# A nanobody against a strand edge of UPF0102 protein D6744_08395

An exposed strand edge poses a mixed chemical problem. Its backbone offers hydrogen bonds of fixed geometry, while the nonpolar and charged side chains around it call for different kinds of partner. The UPF0102 protein D6744_08395, from Planctomycetota, presented such a site to a nanobody, with a short strand set among prolines, aspartates and a tryptophan.

Target sequence: MADPRAELGLRGERAAERLLKRRGLRLIQRRFACSAGEIDLIMRDGECVVFVEVKTQSDDTHLAPYERVTREKQRRIGRAARFYVTNLRRPPAACRFDVVSVLLPAGQKPRVEHFPDAFIPPAWD

Starting nanobody: DVQLQASGGGSVQAGGSLRLSCVASQNNFSLFIVGWYRQVPGSQRERVALISGKTIYYAGSVEGRFTISRDNAKNSIYLQMNNLKPEDSAVYYCRASRFPPYWGQGTQVTVSS

Co-folded model of the target and the binder:
Amino acid sequence: MADPRAELGLRGERAAERLLKRRGLRLIQRRFACSAGEIDLIMRDGECVVFVEVKTQSDDTHLAPYERVTREKQRRIGRAARFYVTNLRRPPAACRFDVVSVLLPAGQKPRVEHFPDAFIPPAWD
Amino acid sequence: DVQLQASGGGSVQAGGSLRLSCVASQNNFSLFIVGWYRQVPGSQRERVALISGKTIYYAGSVEGRFTISRDNAKNSIYLQMNNLKPEDSAVYYCRASRFPPYWGQGTQVTVSS
């Protein structure tokens, strides 16, 4: 049997990617990882490189998903993002960090919400 | 390089208004997500208002009183602040989603009761 949590995560990431593409963003890479951390999606919005954290859940809870990216999680995302951009041939003119909230209720269509520039990681600026 | 210079601060009585301006130099300003942040001594900067494409976000404490706008032809963003309260006193900063990141000089807003 496939792991239901892993399948939920993959479904959430696909839903986030589809929404972002409909809003005109282009995919650069899925699930970037380095020793400093991980990034769920790296997208491009024109000349802006967009680092996306996807928060997926299967039920409607009492949370504000963008507020649930802890300061420590933000720090790890920021370190991974800096590693990514320092390894580019040309540095991007703009970078930002987005959150996409994905709710996948059983038997219903996904509800996807996009929070652009949701946080600025510690020591990013 | 994008350089962001905030201006328009000053002292005002409670209930008054101020308009802050922020000018970027020498780039494709229309490419950036832009916003206003404020900071009181001893606290972290808080996001006050943000423009991302056509979407605008306001902090709950300023919603209905503050209006953010941008003029891409002048490489500028503005914050119209109405019905000011003493708790709005802070240094106000503008920010764009540039890399490398940069915080320019802020502008002091002081609201007396």

All structures and outcomes here came from computation, and none from measurement. Numbering is sequential along each chain and follows no antibody scheme. Residues belong to the nanobody unless assigned to the target. Each step was compared with the current lead, initially the starting design.

## CDR3 and the margin of CDR2

Step 1 made Ser97Phe + Pro101Val in CDR3. Ser97 had shared a backbone hydrogen bond with target Cys95, and Pro101 had rested on target Trp124 and Asp125. Computed binding went down. The variant could not be placed reliably on the target, and the two mutations' effects could not be separated.

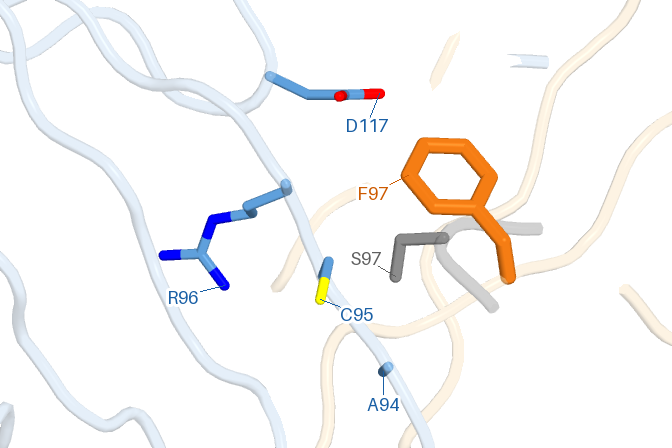
Ser97Phe laid onto the earlier pose, with the old side chain gray, the new one orange, and target Ala94, Cys95, Arg96 and Asp117 blue. In every panel, a dashed line is a polar contact in that particular model; the text follows the consensus of the predictions, so the two can differ.

Step 2, Ser97Tyr + Phe99Ile, changed the same serine along with a ring that had nestled among target Val85, Pro91, Pro92, Ala94, Cys95 and Trp124. Predicted binding was weaker, and no dependable pose emerged. Crowding beside the strand and poorer coverage of the nonpolar patch were both plausible causes.

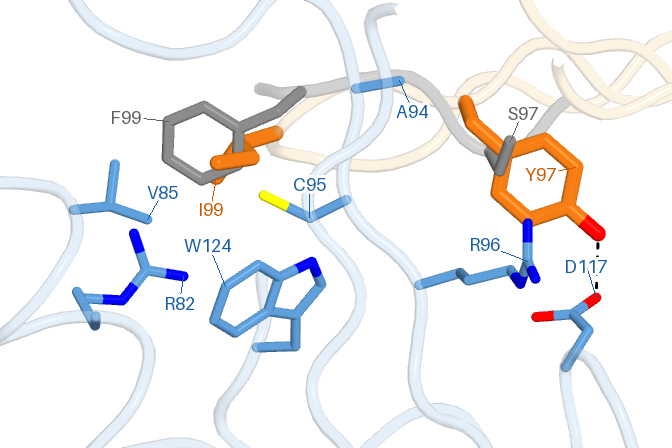
Ser97Tyr + Phe99Ile with target residues including Val85, Cys95, Asp117 and Trp124.

Step 3 introduced Lys54Arg in CDR2, where the lysine had no lasting target contact. Computed binding stayed about level, and the mutation was not kept. Arginine found no partner either, consistent with one exposed cation replacing another. Elsewhere, Tyr57 came against target Pro116, while Arg47 lost its hydrogen bond to the backbone of target Asp117.

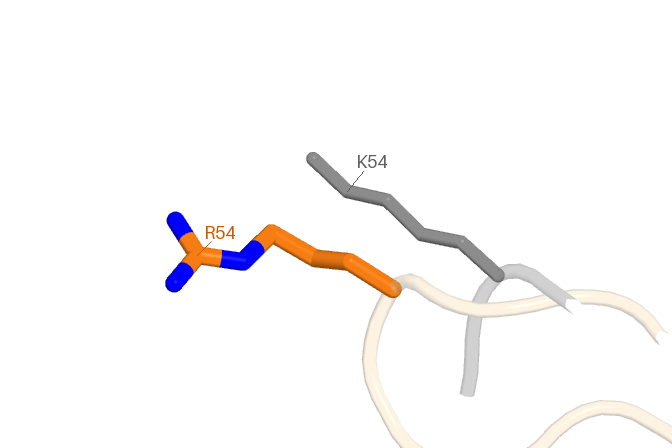
Lys54Arg, with no target residue near enough to draw.

Step 4 tested Phe99Ile alone. Besides covering the nonpolar patch, Phe99 had paired its backbone with that of target Ala93. The mutation was predicted to diminish binding, and left the complex without a reliable geometry. Hydrophobicity alone seemed insufficient, perhaps because a short, branched side chain could not span the same surface as a ring.

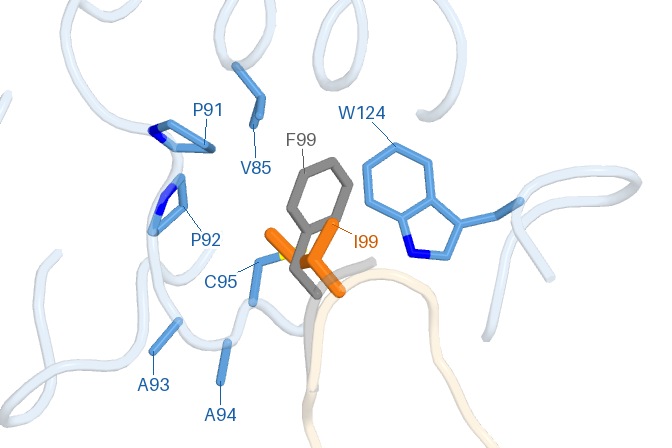
Phe99Ile amid target Val85, Pro91 through Cys95, and Trp124.

In step 5, Ser97Tyr + Phe99Leu again replaced the serine bonded to target Cys95 and the ring beside target Pro92 and Trp124. Predicted binding was weaker. No trustworthy contacts could be assigned, and the accompanying tyrosine prevented any verdict on leucine itself.

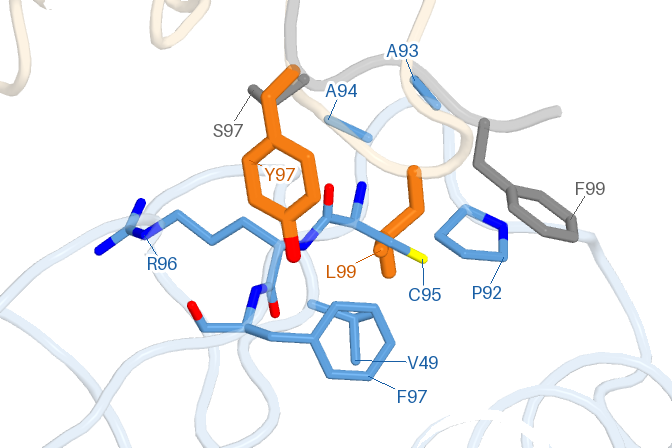
Ser97Tyr + Phe99Leu laid onto the earlier pose, near target Val49 and Pro92 through Phe97.

Step 6, Arg95Val + Arg98Ser, removed two positive charges from CDR3. Arg95 had formed a salt bridge with target Asp117 and leaned on target Ile120, whereas Arg98 had only grazed target Ala93, Ala94 and Cys95. Computed binding went down, with no settled pose. Loss of the salt bridge was a likely contributor, although neither mutation was tested alone.

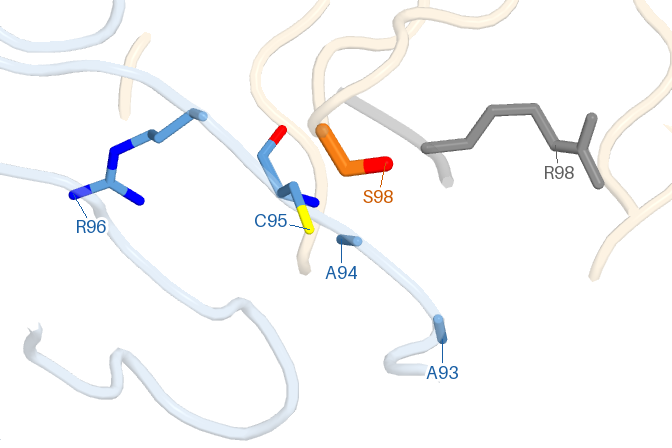
Arg98Ser laid onto the earlier pose beside target Ala93 through Arg96.

Step 7 brought Ser97Thr + Phe99Asn to the residues whose backbones had paired with target Cys95 and Ala93. The combination was predicted to diminish binding, and its placement was uncertain. A small polar amide probably suited the nonpolar patch poorly, though threonine's branching may also have mattered.

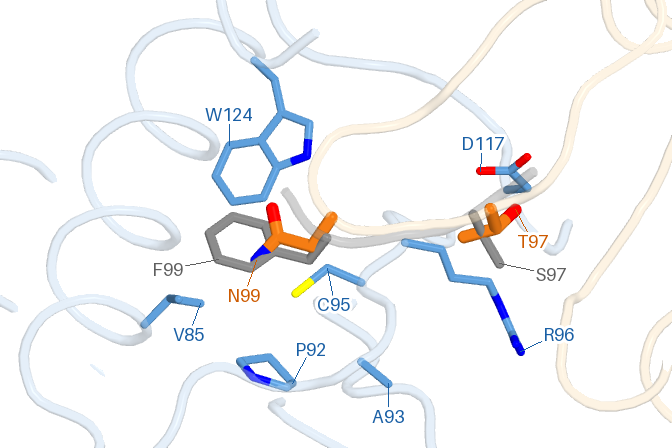
Ser97Thr + Phe99Asn with target residues including Val85, Pro92, Cys95 and Trp124.

Step 8, Lys54Arg + Ile56Thr, altered two CDR2 residues that lacked steady target partners. Predicted binding was essentially unchanged, so the current lead stood. Neither new residue engaged the target, although framework Arg47 gained contact with target Ala118. In this pose, both positions appeared to lie outside the working interface.

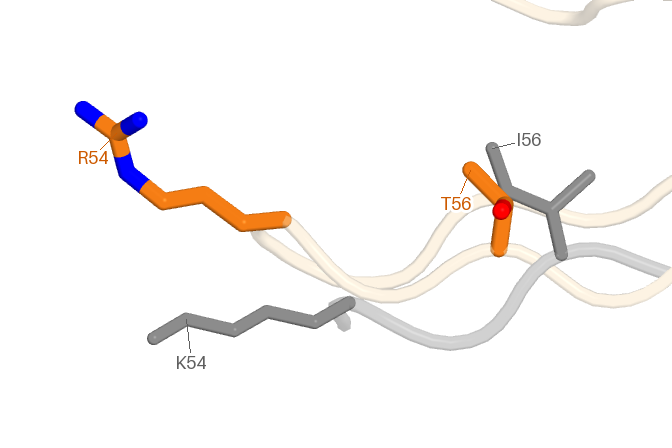
Lys54Arg + Ile56Thr, with no target residue close enough to appear.

## The nonpolar patch and the target's aspartates

Step 9, Phe99Trp, enlarged the ring that had lain among target Val85, Pro92 and Trp124. Computed binding held about steady, and phenylalanine was retained. Tryptophan preserved those contacts, the packing against target Cys95 and the backbone bond to target Ala93, while exchanging target Pro91 and Ala94 for Arg82. In the framework, Arg45 gained a salt bridge to target Asp125, but Gln44 and Arg47 lost their hydrogen bonds to target Arg71 and Asp117. The patch seemed to accept either aromatic ring without rewarding extra size.

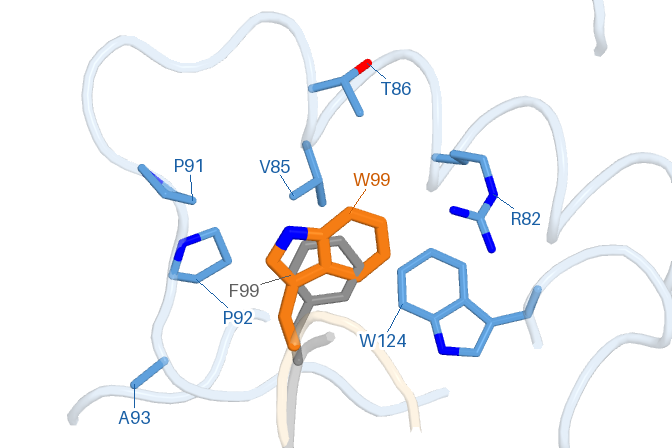
Phe99Trp with target residues including Arg82, Val85, Pro92 and Trp124.

Step 10 made Phe32Asp + Pro101Lys. Phe32, in CDR1, had touched target Ala94, and Pro101 had met target Trp124 and Asp125. Predicted binding was weaker, with no credible arrangement of the partners. Stripping water from two new charges may have cost more than lysine could recover from the nearby target aspartate.

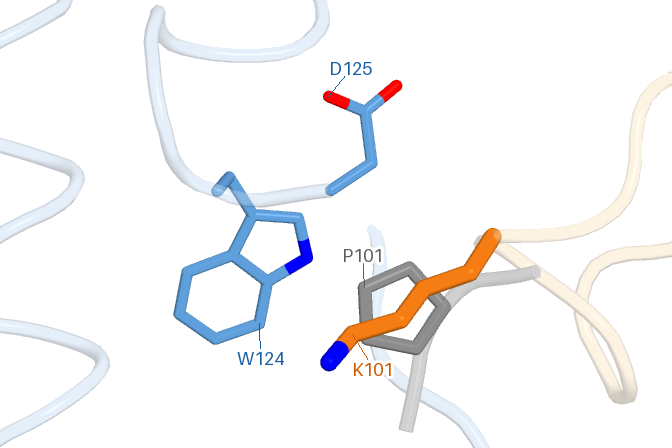
Pro101Lys beside target Trp124 and Asp125.

In step 11, Ser52Leu + Arg95Leu replaced a CDR2 serine lying against target Pro116 and the arginine paired with target Asp117. Computed binding went down, and the new contacts could not be established. Leucine could not sustain a salt bridge, but added bulk at position 52 offered another explanation.

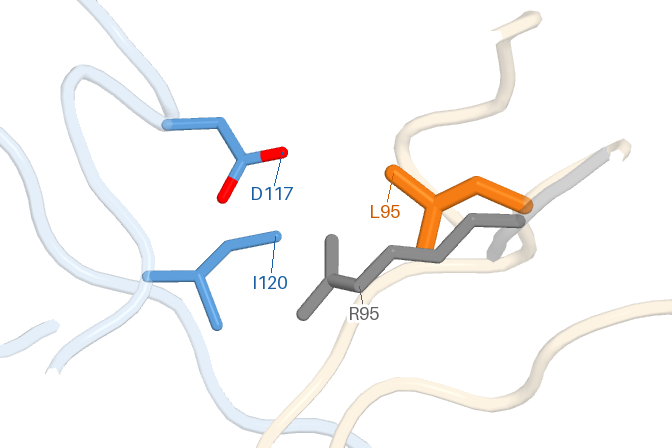
Arg95Leu laid onto the earlier pose near target Asp117 and Ile120.

Step 12 combined Arg95Thr + Phe99Trp, changing the partner of target Asp117 and Ile120 together with the ring on the nonpolar patch. The pair was predicted to diminish binding and gave no reliable pose. Because tryptophan alone had been tolerated, the result pointed toward the loss of Arg95, presumably through its charge pairing.

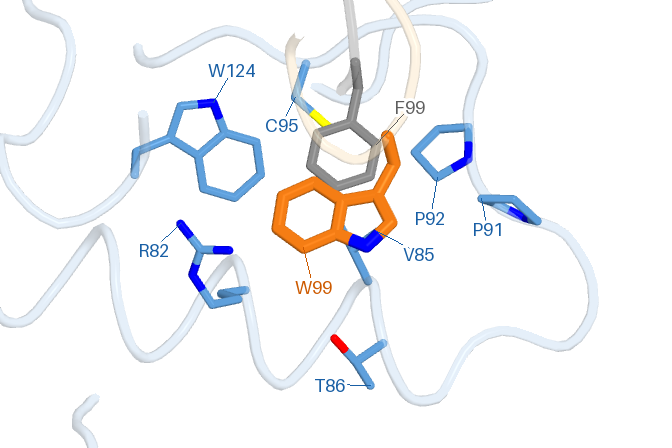
Phe99Trp among target residues including Val85, Pro91, Cys95 and Trp124.

## The strand edge and its flanking loops

Step 13, Ser97Ala, removed the hydroxyl from the residue bonded to target Cys95. Predicted binding was much the same, and alanine was not adopted. The backbone hydrogen bond survived, although Gln44 lost its bond to target Arg71. The serine hydroxyl therefore seemed to contribute little.

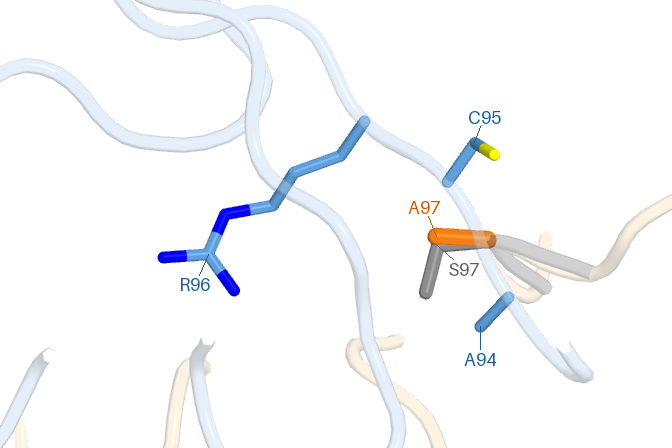
Ser97Ala alongside target Ala94, Cys95 and Arg96.

Step 14 made Leu50Met in CDR2, where leucine had pressed against target Asp117. Computed binding scarcely moved, leaving the current lead in place. Methionine kept that contact and also reached target Pro116. Its greater flexibility may have offset the added packing.

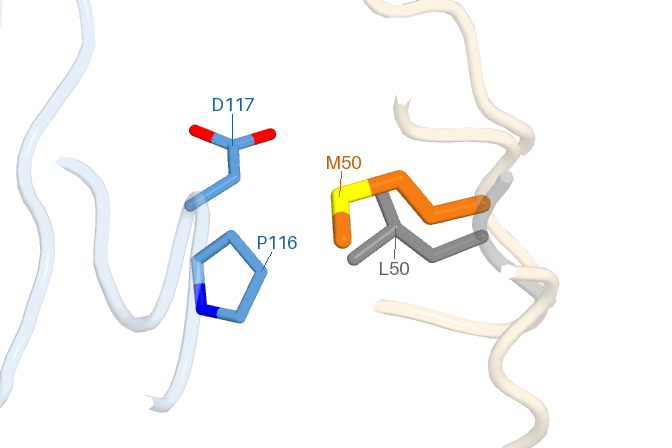
Leu50Met next to target Pro116 and Asp117.

Step 15, Phe32Trp + Ser97Tyr, enlarged residues that had contacted target Ala94 and Cys95, respectively. Predicted binding was weaker. Without a well-defined complex the cause remained open, though two bulky rings might have held the nanobody away from the strand.

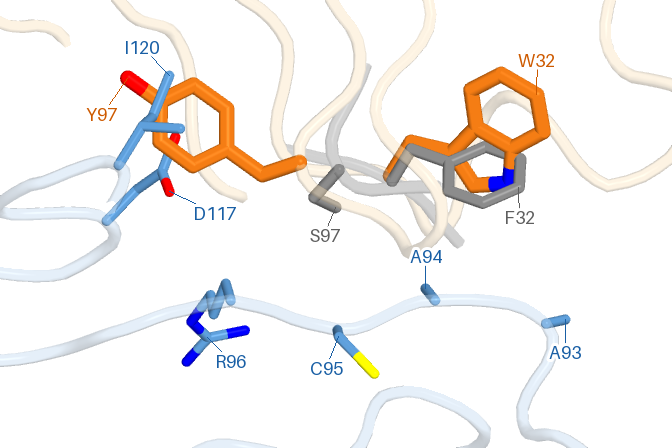
Phe32Trp + Ser97Tyr laid onto the earlier pose, with target Ala93 through Arg96, Asp117 and Ile120.

Step 16 introduced Leu31Ile + Pro101Ile. Leu31, in CDR1, had lain against target Glu47, and Pro101 against target Trp124 and Asp125. Computed binding went down, and no pose could be trusted. Both positions stayed nonpolar, suggesting a problem of shape or the loss of proline's backbone constraint.

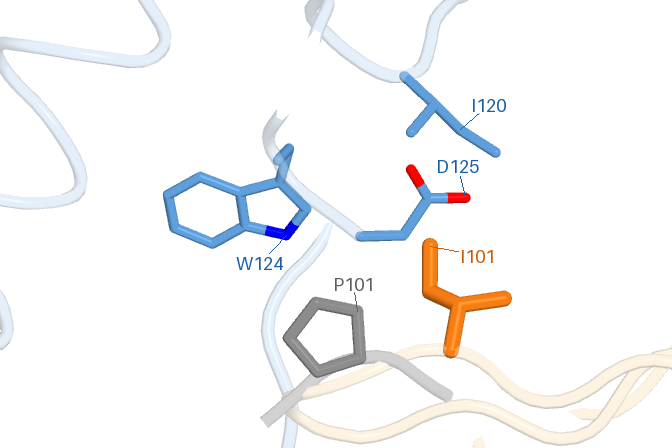
Pro101Ile near target Ile120, Trp124 and Asp125.

Step 17 examined Ser97Phe alone, at the backbone link to target Cys95. This mutation was predicted to diminish binding, and the nanobody found no convincing placement. A rigid ring probably fitted badly beside the strand, which could also help explain the earlier variants carrying phenylalanine or tyrosine there.

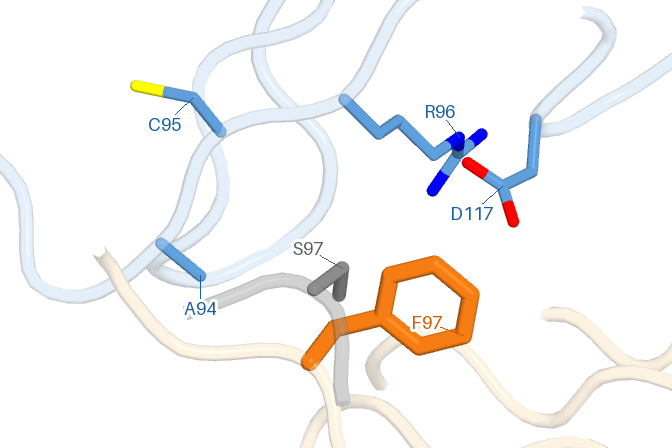
Ser97Phe with target Ala94, Cys95, Arg96 and Asp117.

Step 18 made Pro100Ile at a CDR3 position with no persistent target contact. Predicted binding was far stronger, and the variant became the current lead. Isoleucine only brushed target Asp125, but the pose shifted. Leu31 gained contact with target Ala93, and Ser52 both hydrogen-bonded to and rested against target Arg96. Meanwhile, Phe32 left target Ala94, Tyr37 left target Ile120, and Gln44 lost its bond to target Arg71. The isoleucine's own contact did not explain so large a gain. Removing proline may have freed the loop and let the nanobody seat differently.

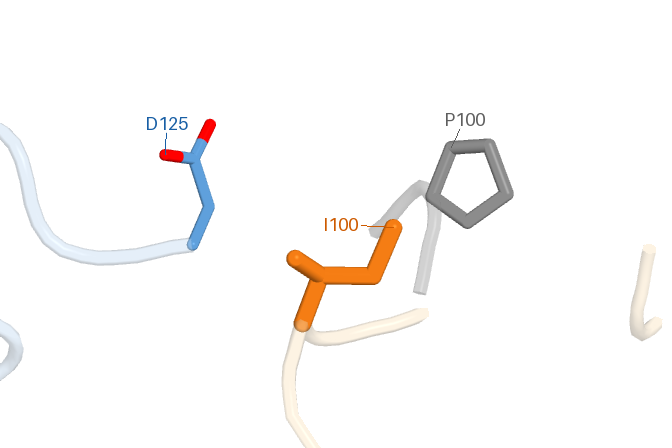
Pro100Ile near target Asp125, with the old binder laid onto the new pose.

Step 19 added Lys54Arg + Ser97Arg to the lead carrying Ile100. In the shifted pose, Lys54 had touched target Gly24 and made a backbone hydrogen bond to target Asp45, while Ser97 had no steady contact. Computed binding went up, and both mutations were kept. Arg54 reproduced the lysine's contacts. Arg97 formed a salt bridge with target Asp117, hydrogen-bonded to the backbone of target Cys95 and lay along target Ile120, although Phe99 lost a backbone hydrogen bond to target Trp124. A flexible cation could plausibly reach the aspartate from a position that had suited rings poorly, but neither mutation was isolated in this background.

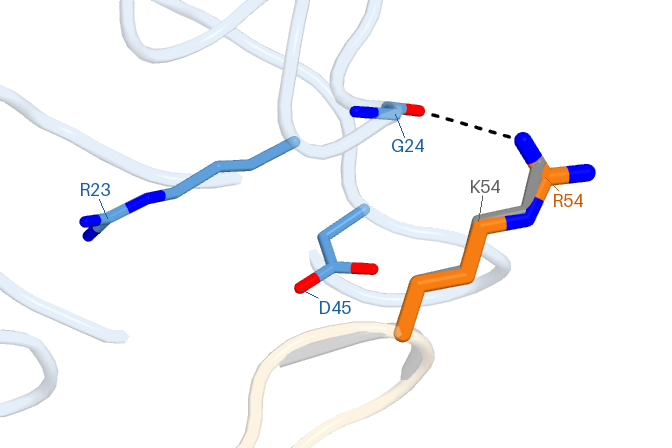
Lys54Arg beside target Arg23, Gly24 and Asp45.

## The interface as a whole

The best design carried Lys54Arg + Ser97Arg + Pro100Ile. Its interface was modelled with confidence, and its predicted binding was far stronger than that of the starting nanobody.

Final nanobody: DVQLQASGGGSVQAGGSLRLSCVASQNNFSLFIVGWYRQVPGSQRERVALISGRTIYYAGSVEGRFTISRDNAKNSIYLQMNNLKPEDSAVYYCRARRFIPYWGQGTQVTVSS

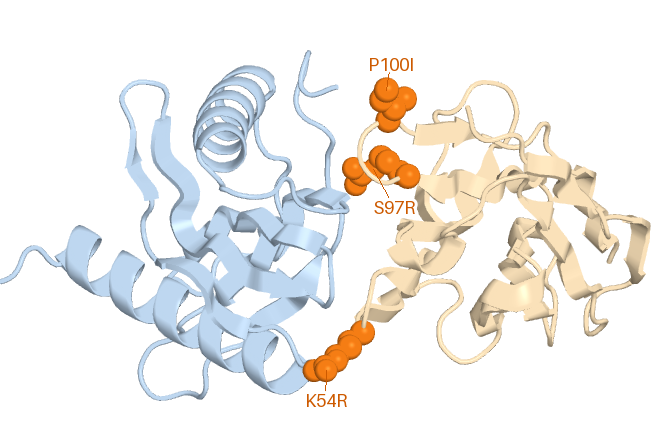
The whole final complex, with the target pale blue, the binder pale orange and the side chains that differ from the start as orange spheres.

The predictions favored a CDR3 that combined strand pairing, an aromatic anchor and positive charge. In the final model, Arg98 paired its backbone with target Cys95, Phe99 covered target Pro92 through Cys95, and Arg95 and Arg97 converged on target Asp117. Ile100 and Pro101 met target Asp125 and Ile120, respectively. CDR2 supplied support, with the small hydroxyl residues Ser52 and Thr55 bonding to target Arg96, Thr55 also bonding to target Asp45, and Leu50 and Tyr57 lying against target Pro116.

The preferred side chains were thus arginine at 95, phenylalanine or tryptophan at 99, and isoleucine in place of proline at 100, joined in that background by arginines at 54 and 97. The predictions argued against an aromatic ring at 97 and isoleucine at 99, both tested only before the pose shifted. They also disfavored other nonaromatic residues at 99 and replacement of Phe32, Arg95 or Pro101, though that evidence came from paired mutations.